Interviewer: The target is a STAS domain-containing protein from Planctomycetaceae: MKTAQETFDVYQSGELCVIGFGDRDPLDISVPDCQDELNRLIEKTGGKALAVDMTGLKLIASGMLGLLASLNRDGVRVMLFNPSEDILEVLDITNLNQLISTHTVEV

The starting binder is an antibody Fv: VH: EVQLQQSGAELVRPGASVKLSCTASGFRFTIHLMHWVKQRPEQGLEWIGRILPKYGATRYAPKFQDKATITADTSSNTAYLQLSSLTSEDTAVYYCTRGKLLRDNVLDYWGQGTTLTVSS VL: DIQMTQTTSSLSASLGDRVTISCRASQDISNYLNWYQQKPDGTVKLLIYYASNLQSGVPSRFSGSGSGTDYSLTISNLEQEDIATYFCQQYYKLPLTFGGGTKLEIK

Modelled complex:
Amino acid sequence: MKTAQETFDVYQSGELCVIGFGDRDPLDISVPDCQDELNRLIEKTGGKALAVDMTGLKLIASGMLGLLASLNRDGVRVMLFNPSEDILEVLDITNLNQLISTHTVEV
Amino acid sequence: EVQLQQSGAELVRPGASVKLSCTASGFRFTIHLMHWVKQRPEQGLEWIGRILPKYGATRYAPKFQDKATITADTSSNTAYLQLSSLTSEDTAVYYCTRGKLLRDNVLDYWGQGTTLTVSS
Amino acid sequence: DIQMTQTTSSLSASLGDRVTISCRASQDISNYLNWYQQKPDGTVKLLIYYASNLQSGVPSRFSGSGSGTDYSLTISNLEQEDIATYFCQQYYKLPLTFGGGTKLEIK
Repeated sequence: MKTAQETFDVYQSGELCVIGFGDRDPLDISVPDCQDELNRLIEKTGGKALAVDMTGLKLIASGMLGLLASLNRDGVRVMLFNPSEDILEVLDITNLNQLISTHTVEV
Repeated sequence: EVQLQQSGAELVRPGASVKLSCTASGFRFTIHLMHWVKQRPEQGLEWIGRILPKYGATRYAPKFQDKATITADTSSNTAYLQLSSLTSEDTAVYYCTRGKLLRDNVLDYWGQGTTLTVSS
Repeated sequence: DIQMTQTTSSLSASLGDRVTISCRASQDISNYLNWYQQKPDGTVKLLIYYASNLQSGVPSRFSGSGSGTDYSLTISNLEQEDIATYFCQQYYKLPLTFGGGTKLEIK
């Protein structure tokens, strides 16, 4: 039985959930485990929006962006904060920038 | 048109090293995971590992951790597989293959394969 | 490591037949399952990803089904060009692992 977030940290929970990947290697995060953990978080909190802190990430596995897009299709408003230029390029090539909003804020 | 062009067949002696190449065209090489797969008739297909070319970040199957080194050269759109301390068990066909965007470990295009023969 | 088993190593069928190839995982892989075709000349192509999604450019006579530990590839209306070996592959966890293959021959 899996009851804790192993693939991300939760900074805020509720109708808006805020998460980040901390010191984890972003290219080694298990997409299946993250999918299960995100689904549990959203179900537990009744979350309607998910903000992902990407500050300091150079790239994340593109499968993770695919997972976030699937949450958006399921009705969860997904927002990325401080995505790198490489992440923005993948969003553009895949047209996910039309589904997932991005925001740049000073740190 | 996506293409993965692999280097030609190799015949090498036990104990040597070899470096196989895979040159990509028709897609953004730097952002796709590039994978290597070994095939022997009686052992089937075995995943060796993968690299994200832009950052050189690699993961290997435990079985190949001490045998294989995967590198990439983004200026030539070429991925490499180096195999060390060759034995007869390394005689195989080696494929490079591309990870699908948004589905990293789905191997959507494959090179033609490179035959490696290790003989005394 | 997750073991992938294709118990049928070779299979003969007639042109126009419907053929089903089975694949079993040693644990639940939650549809993280791909199918590949390897022609006699060694050419490998992706057919199906995520258990049932048809890869672009693959004929619709190919379909995938299954869940949990048990998955199948179905080829309807078998054609001469379908002579090949078919491999399943899980991507639920690293290392990626393949089934032993099912060689399809036309009688």

How does it sit, numbering each chain sequentially?

Designer: Every structure and outcome here comes from prediction, not measurement. In CDR-H3, heavy L101 and L102 lie against target helices around S62 and T94, while heavy D104 hydrogen-bonds to target S62 and G63. CDR-H2 covers target L27, K58 and L59. Heavy R28, K54 and R59 form salt bridges with target E89, D86 and D28, respectively, and light Y32 and Y92 rest on target P32.

Interviewer: How would you describe the impact of light Y91L on binding?

Designer: Negligible, by prediction. This CDR-L3 tyrosine only grazes target P32, and leucine finds no lasting contact, so little seems to be at stake. The starting design remains the parent.

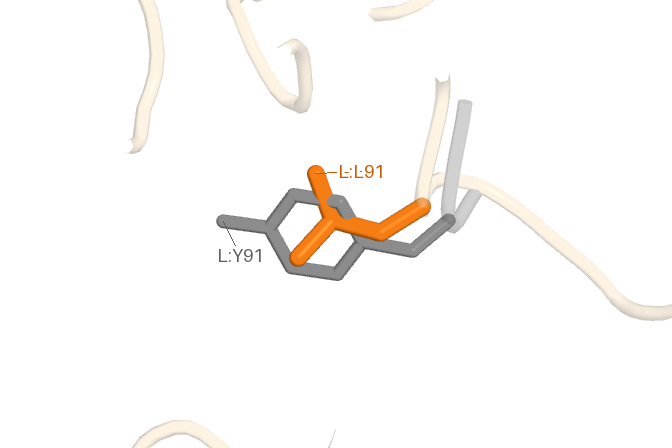
Light Y91L, with the old side chain gray and the new one orange; target residues, blue in close-ups, are too distant to appear here. Here and below, any dashes link polar atoms that lie close in one sampled model; some don't hold up in repeat predictions, and the text doesn't count them.

Interviewer: True or false: the light Y91G design binds less tightly than the parent.

Designer: False; predicted binding is roughly equal. Glycine has no stable contact either, although elsewhere heavy I31 now meets target V90. The ring appears dispensable, and the parent is unchanged.

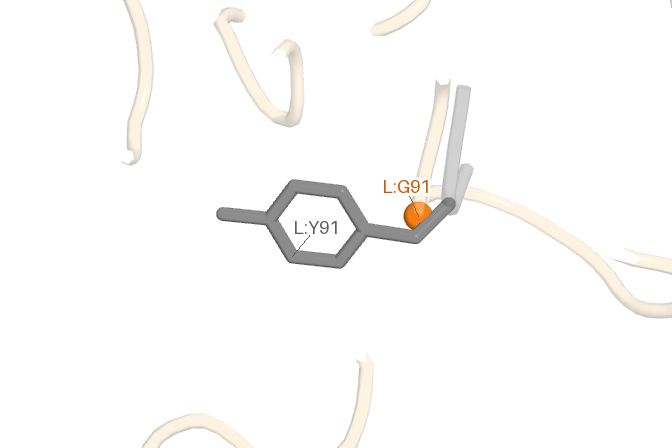
Light Y91G, with no target residue near enough to draw.

Interviewer: If we introduce heavy R50S, heavy L101T and light Y92T, should we expect improvement?

Designer: No, expect a decline. In the parent, heavy R50 hydrogen-bonds to the target's L27 backbone, heavy L101 touches target S62 and T94, and light Y92 covers target P32. Smaller polar side chains may leave those surfaces uncovered, but this design cannot be placed reliably, and no single substitution can be blamed. None is kept.

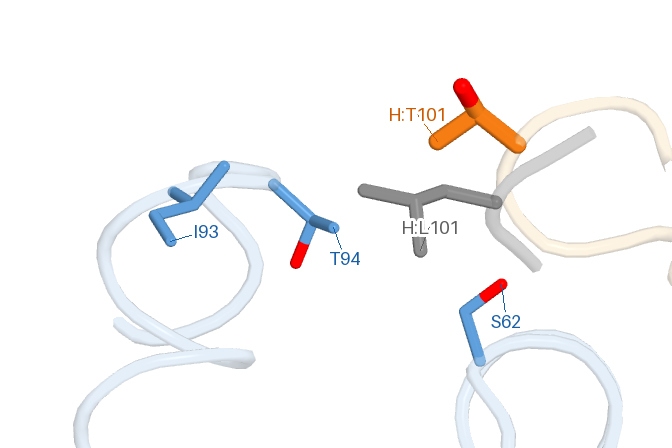
Heavy L101T beside target S62, I93 and T94.

Interviewer: What would you expect heavy D104G to do to binding strength, if anything?

Designer: I expect it to weaken binding greatly, so aspartate stays. It sits against target A61 and S62, hydrogen-bonding to the S62 side chain and the S62 and G63 backbone. A carboxylate suits such exposed amides at the start of a helix. Glycine offers no equivalent, which may be why its design has no dependable pose.

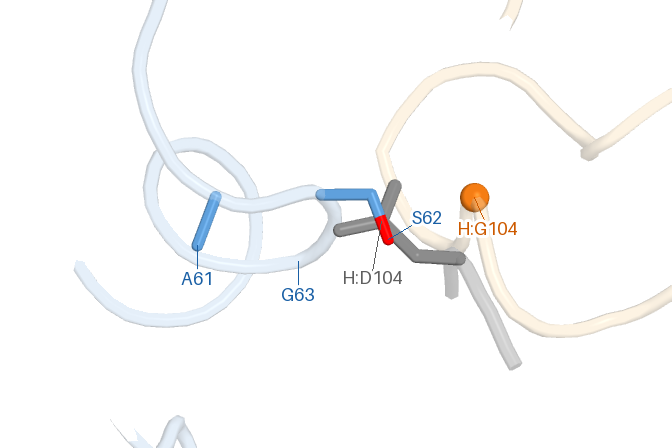
Heavy D104G with target A61, S62 and G63.

Interviewer: True or false: light Y32W strengthens binding.

Designer: True, predicted binding improves. The CDR-L1 tyrosine touches target P32 and hydrogen-bonds to Q35. Tryptophan gives up that bond but spreads across target V31, P32 and Q35, and the broader packing plausibly outweighs the loss. This design becomes the parent.

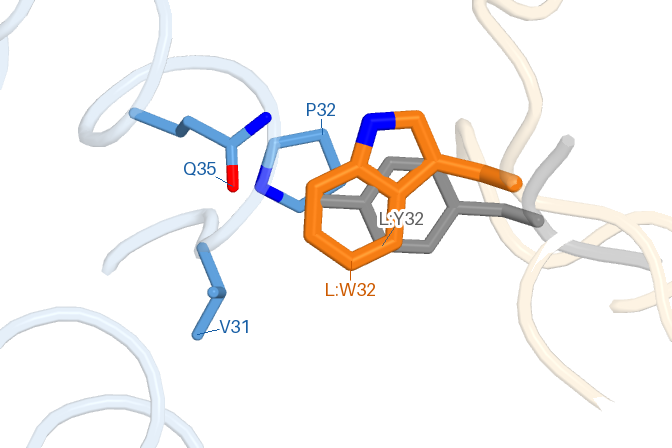
Light Y32W with target V31, P32 and Q35.

Interviewer: Would you expect heavy D104K to help the binder engage?

Designer: No, it is predicted to hinder engagement severely. Aspartate accepts hydrogen bonds from the target's S62 and G63 backbone, which the longer, positive lysine side chain cannot do. That is the likely problem, though the new pose is too uncertain to read contacts from. The parent keeps D104.

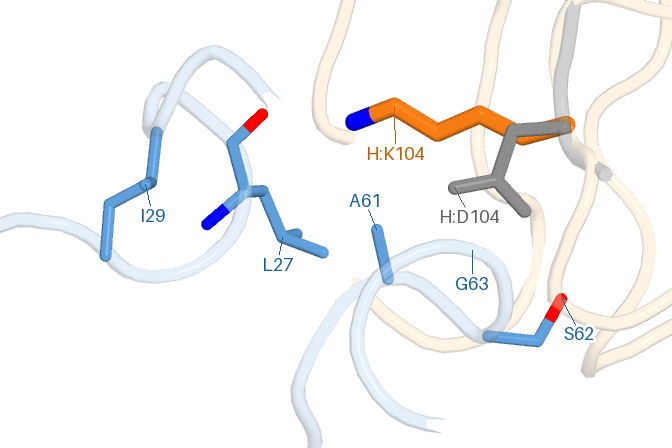
Heavy D104K laid onto the parent's pose, with target L27, I29, A61, S62 and G63.

Interviewer: What impact does heavy R50F have?

Designer: A positive one, by prediction. In the current parent, this CDR-H2 arginine only brushes target L27, whereas phenylalanine settles against it. A nonpolar ring is probably the better partner for leucine. Nearby, heavy L52 loses its contact with target L27, and heavy R59 gains a salt bridge to target D25, which may also contribute. Heavy F50 joins light W32 in the parent.

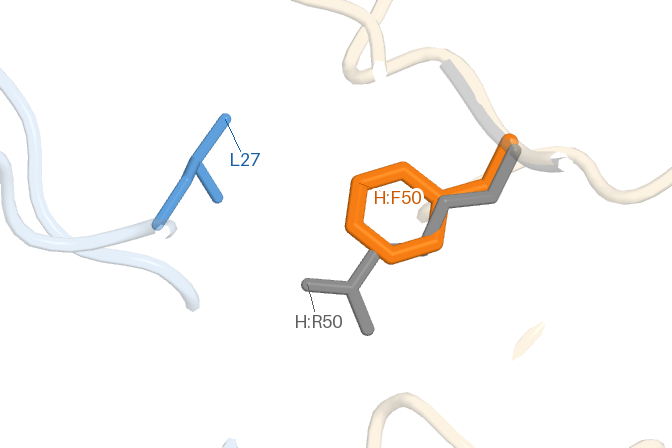
Heavy R50F beside target L27.

Interviewer: True or false: the heavy R59Y design binds less tightly than that parent.

Designer: True, it is predicted to bind far less tightly. Arginine pairs with target D25 and D28, while tyrosine merely skims D28, so this acidic patch seems to need a positive partner. Heavy Y55 also loses a hydrogen bond to the target's K58 backbone. Heavy R103 no longer sits near the like-charged target R73, but any relief is evidently insufficient. R59 stays.

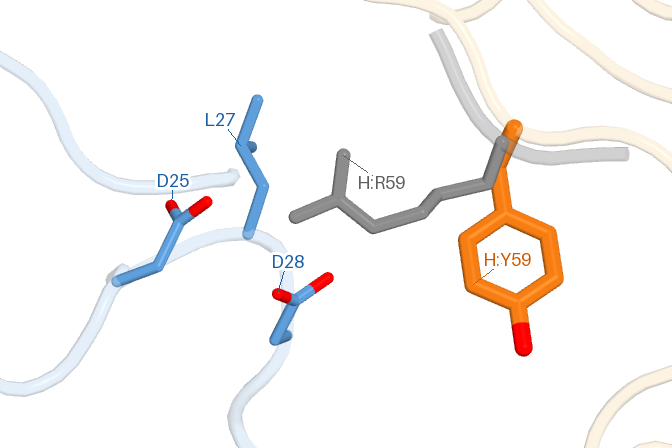
Heavy R59Y with target D25, L27 and D28.

Interviewer: Should we expect improvement from heavy Y55M, L102N and D104E together?

Designer: No, expect a steep decline. Methionine still touches target L59 but lacks tyrosine's hydrogen bonds to D86 and the K58 backbone. Asparagine preserves the backbone bond to target S62 but loses leucine's contacts with L65 and L96. Glutamate holds the target's G63 backbone but drops the bond to S62. Heavy R103 again parts from target R73. Lost hydrogen bonds and thinner hydrophobic packing could both matter, and their shares cannot be separated. The parent stands.

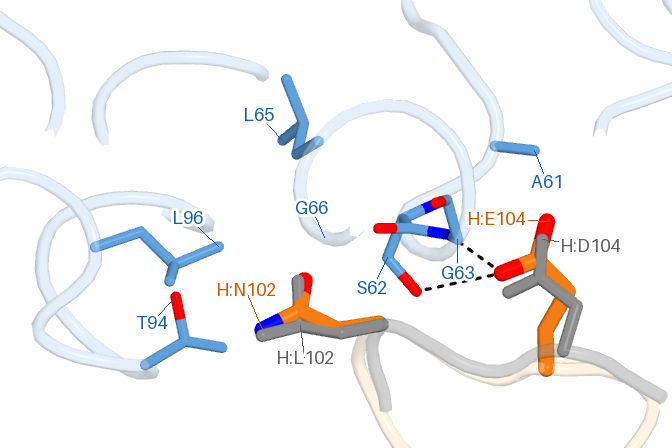
Heavy L102N and D104E among target A61, S62, G63, L65, G66, T94 and L96.

Interviewer: What would you expect heavy R28K, L52D and A57Y to do to binding?

Designer: The prediction is that they weaken it. Lysine retains the salt bridge to target E89, tyrosine makes fuller contact with target L27 than alanine does, and heavy D104 gains packing against target S62. However, aspartate scarcely reaches target L27 and L59, where leucine rests on L59. A charge beside those nonpolar residues is a plausible cost, though this design does not isolate it. Nothing carries forward.

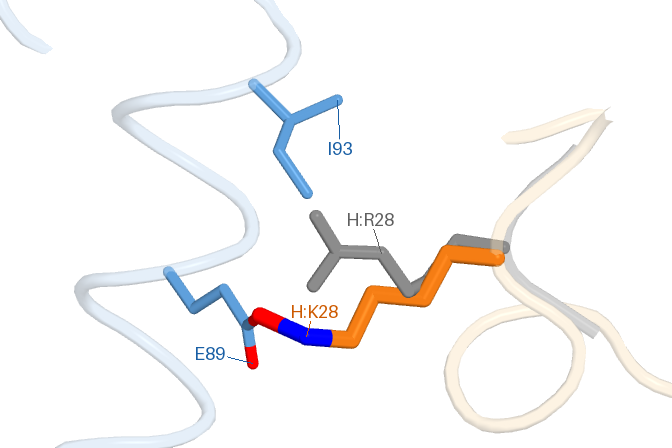
Heavy R28K with target E89 and I93.

Interviewer: True or false: heavy R59F strengthens binding.

Designer: False; predicted binding gets weaker. Like tyrosine, phenylalanine forfeits the salt bridges to target D25 and D28 and hardly reaches D28. Heavy D104 gains packing against target S62, but the contacts do not clearly explain why this decline is milder. Both rings point to the value of the charge, and arginine remains.

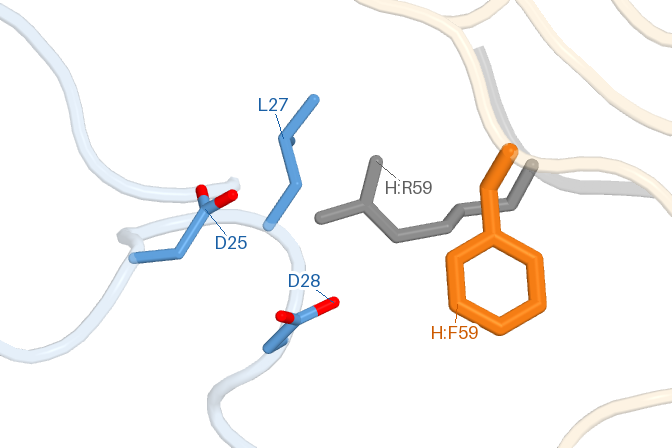
Heavy R59F with target D25, L27 and D28.

Interviewer: Would you expect heavy L52Q, heavy R103A and light Y92R to help engagement?

Designer: Yes, they are predicted to help. Glutamine exchanges leucine's packing against target L59 for a hydrogen bond to its backbone and contact with I60. Alanine removes a positive charge near target R73 and only grazes S62 and G63. Light R92 keeps tyrosine's contact with target P32 and adds salt bridges to D33 and D36.

Elsewhere, heavy I31, A57 and L101 gain contact with target L59, L27 and V90, respectively. Heavy Y55 loses its bond to the target's K58 backbone, and heavy L101 and L102 stop packing against target S62. Better charge matching is a reasonable explanation, but the credit belongs to the set, and all three enter the parent.

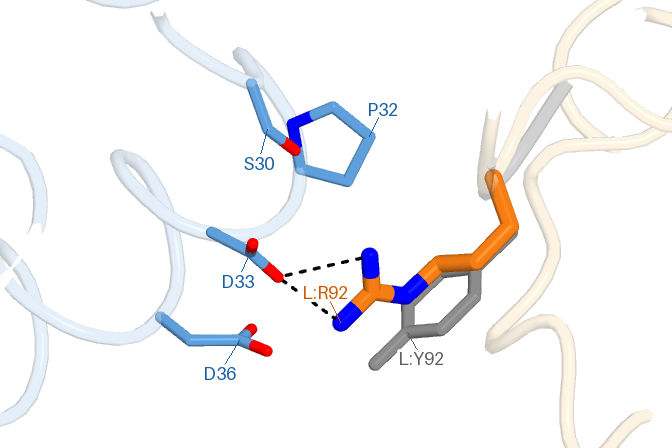
Light Y92R with target S30, P32, D33 and D36.

Interviewer: How would you describe the impact of heavy L101F?

Designer: Negative, by prediction. Phenylalanine keeps leucine's contacts with target V90 and T94 and adds S62, while heavy I31 loses target L59. The contacts alone give no clear cause, though the bulky ring may shift the surrounding fit. Leucine stays.

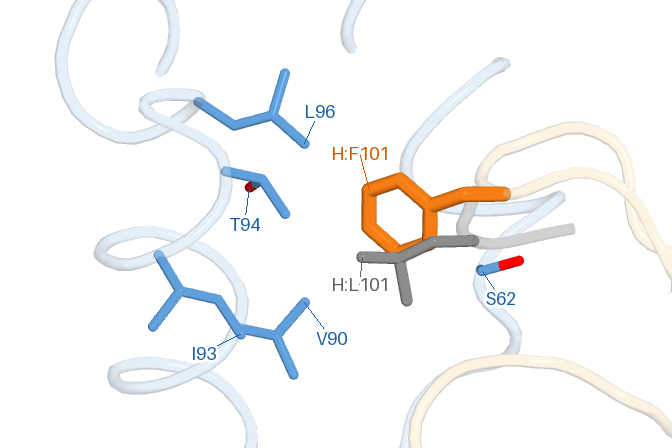
Heavy L101F among target S62, V90, I93, T94 and L96.

Interviewer: True or false: the heavy L101Q design binds less tightly than the parent.

Designer: False; computed binding is about equal. Glutamine keeps target T94 and trades contact with V90 for a hydrogen bond to S62, which may compensate. Heavy A57 loses target L27, and heavy I31 again loses target L59, so that loss alone is unlikely to explain the phenylalanine result. The parent is retained.

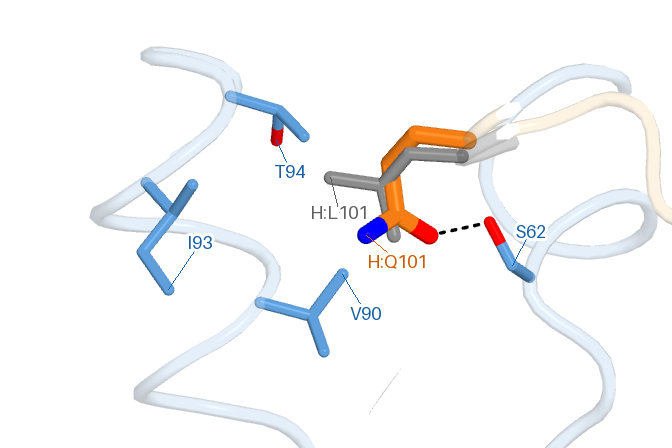
Heavy L101Q with target S62, V90, I93 and T94.

Interviewer: If we introduce heavy R28L, T58I and A103S, should the binder improve?

Designer: No, expect no meaningful change. Leucine gives up arginine's salt bridge to target E89 and only skims E89 and I93. Before and after, heavy position 58 just brushes target L27, as heavy position 103 does target S62 and G63. The salt bridge may be dispensable, unless the other substitutions offset its loss. None is adopted.

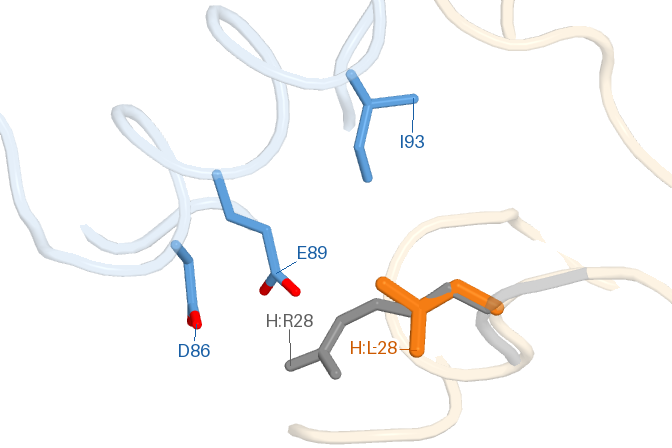
Heavy R28L with target D86, E89 and I93.

Interviewer: Which design comes out best overall?

Designer: The one carrying heavy R50F, L52Q and R103A with light Y32W and Y92R. It has a confidently modelled interface and is predicted to bind far better than the start: VH: EVQLQQSGAELVRPGASVKLSCTASGFRFTIHLMHWVKQRPEQGLEWIGFIQPKYGATRYAPKFQDKATITADTSSNTAYLQLSSLTSEDTAVYYCTRGKLLADNVLDYWGQGTTLTVSS VL: DIQMTQTTSSLSASLGDRVTISCRASQDISNWLNWYQQKPDGTVKLLIYYASNLQSGVPSRFSGSGSGTDYSLTISNLEQEDIATYFCQQYRKLPLTFGGGTKLEIK

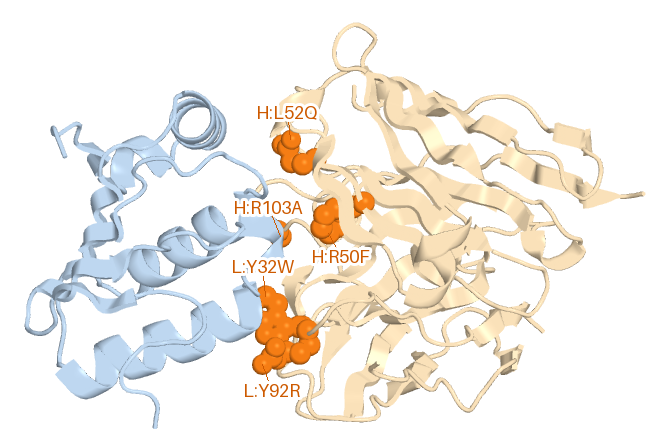
The whole final complex, with the target pale blue, the binder pale orange and side chains that differ from the start as orange spheres.

Interviewer: What does this target want from a binder?

Designer: The predictions most clearly favor aspartate at heavy 104 for the helix start at target S62 and G63, and arginine at heavy 59 for target D25 and D28. They also favor phenylalanine at heavy 50 against target L27, and tryptophan at light 32 over target P32 and Q35.

With support only from combined substitutions, they favor light R92 near target D33 and D36, heavy Q52 at the target's L59 backbone, and a small neutral residue at heavy 103. Similar evidence supports keeping heavy L102 against target L65 and L96, and heavy Y55 bonded to target D86.

Light 91 tolerates smaller residues, and heavy 101 accepts leucine or glutamine. The predictions argue against glycine or lysine at heavy 104, neutral aromatic rings at heavy 59, phenylalanine at heavy 101 and, more tentatively, an acid at heavy 52.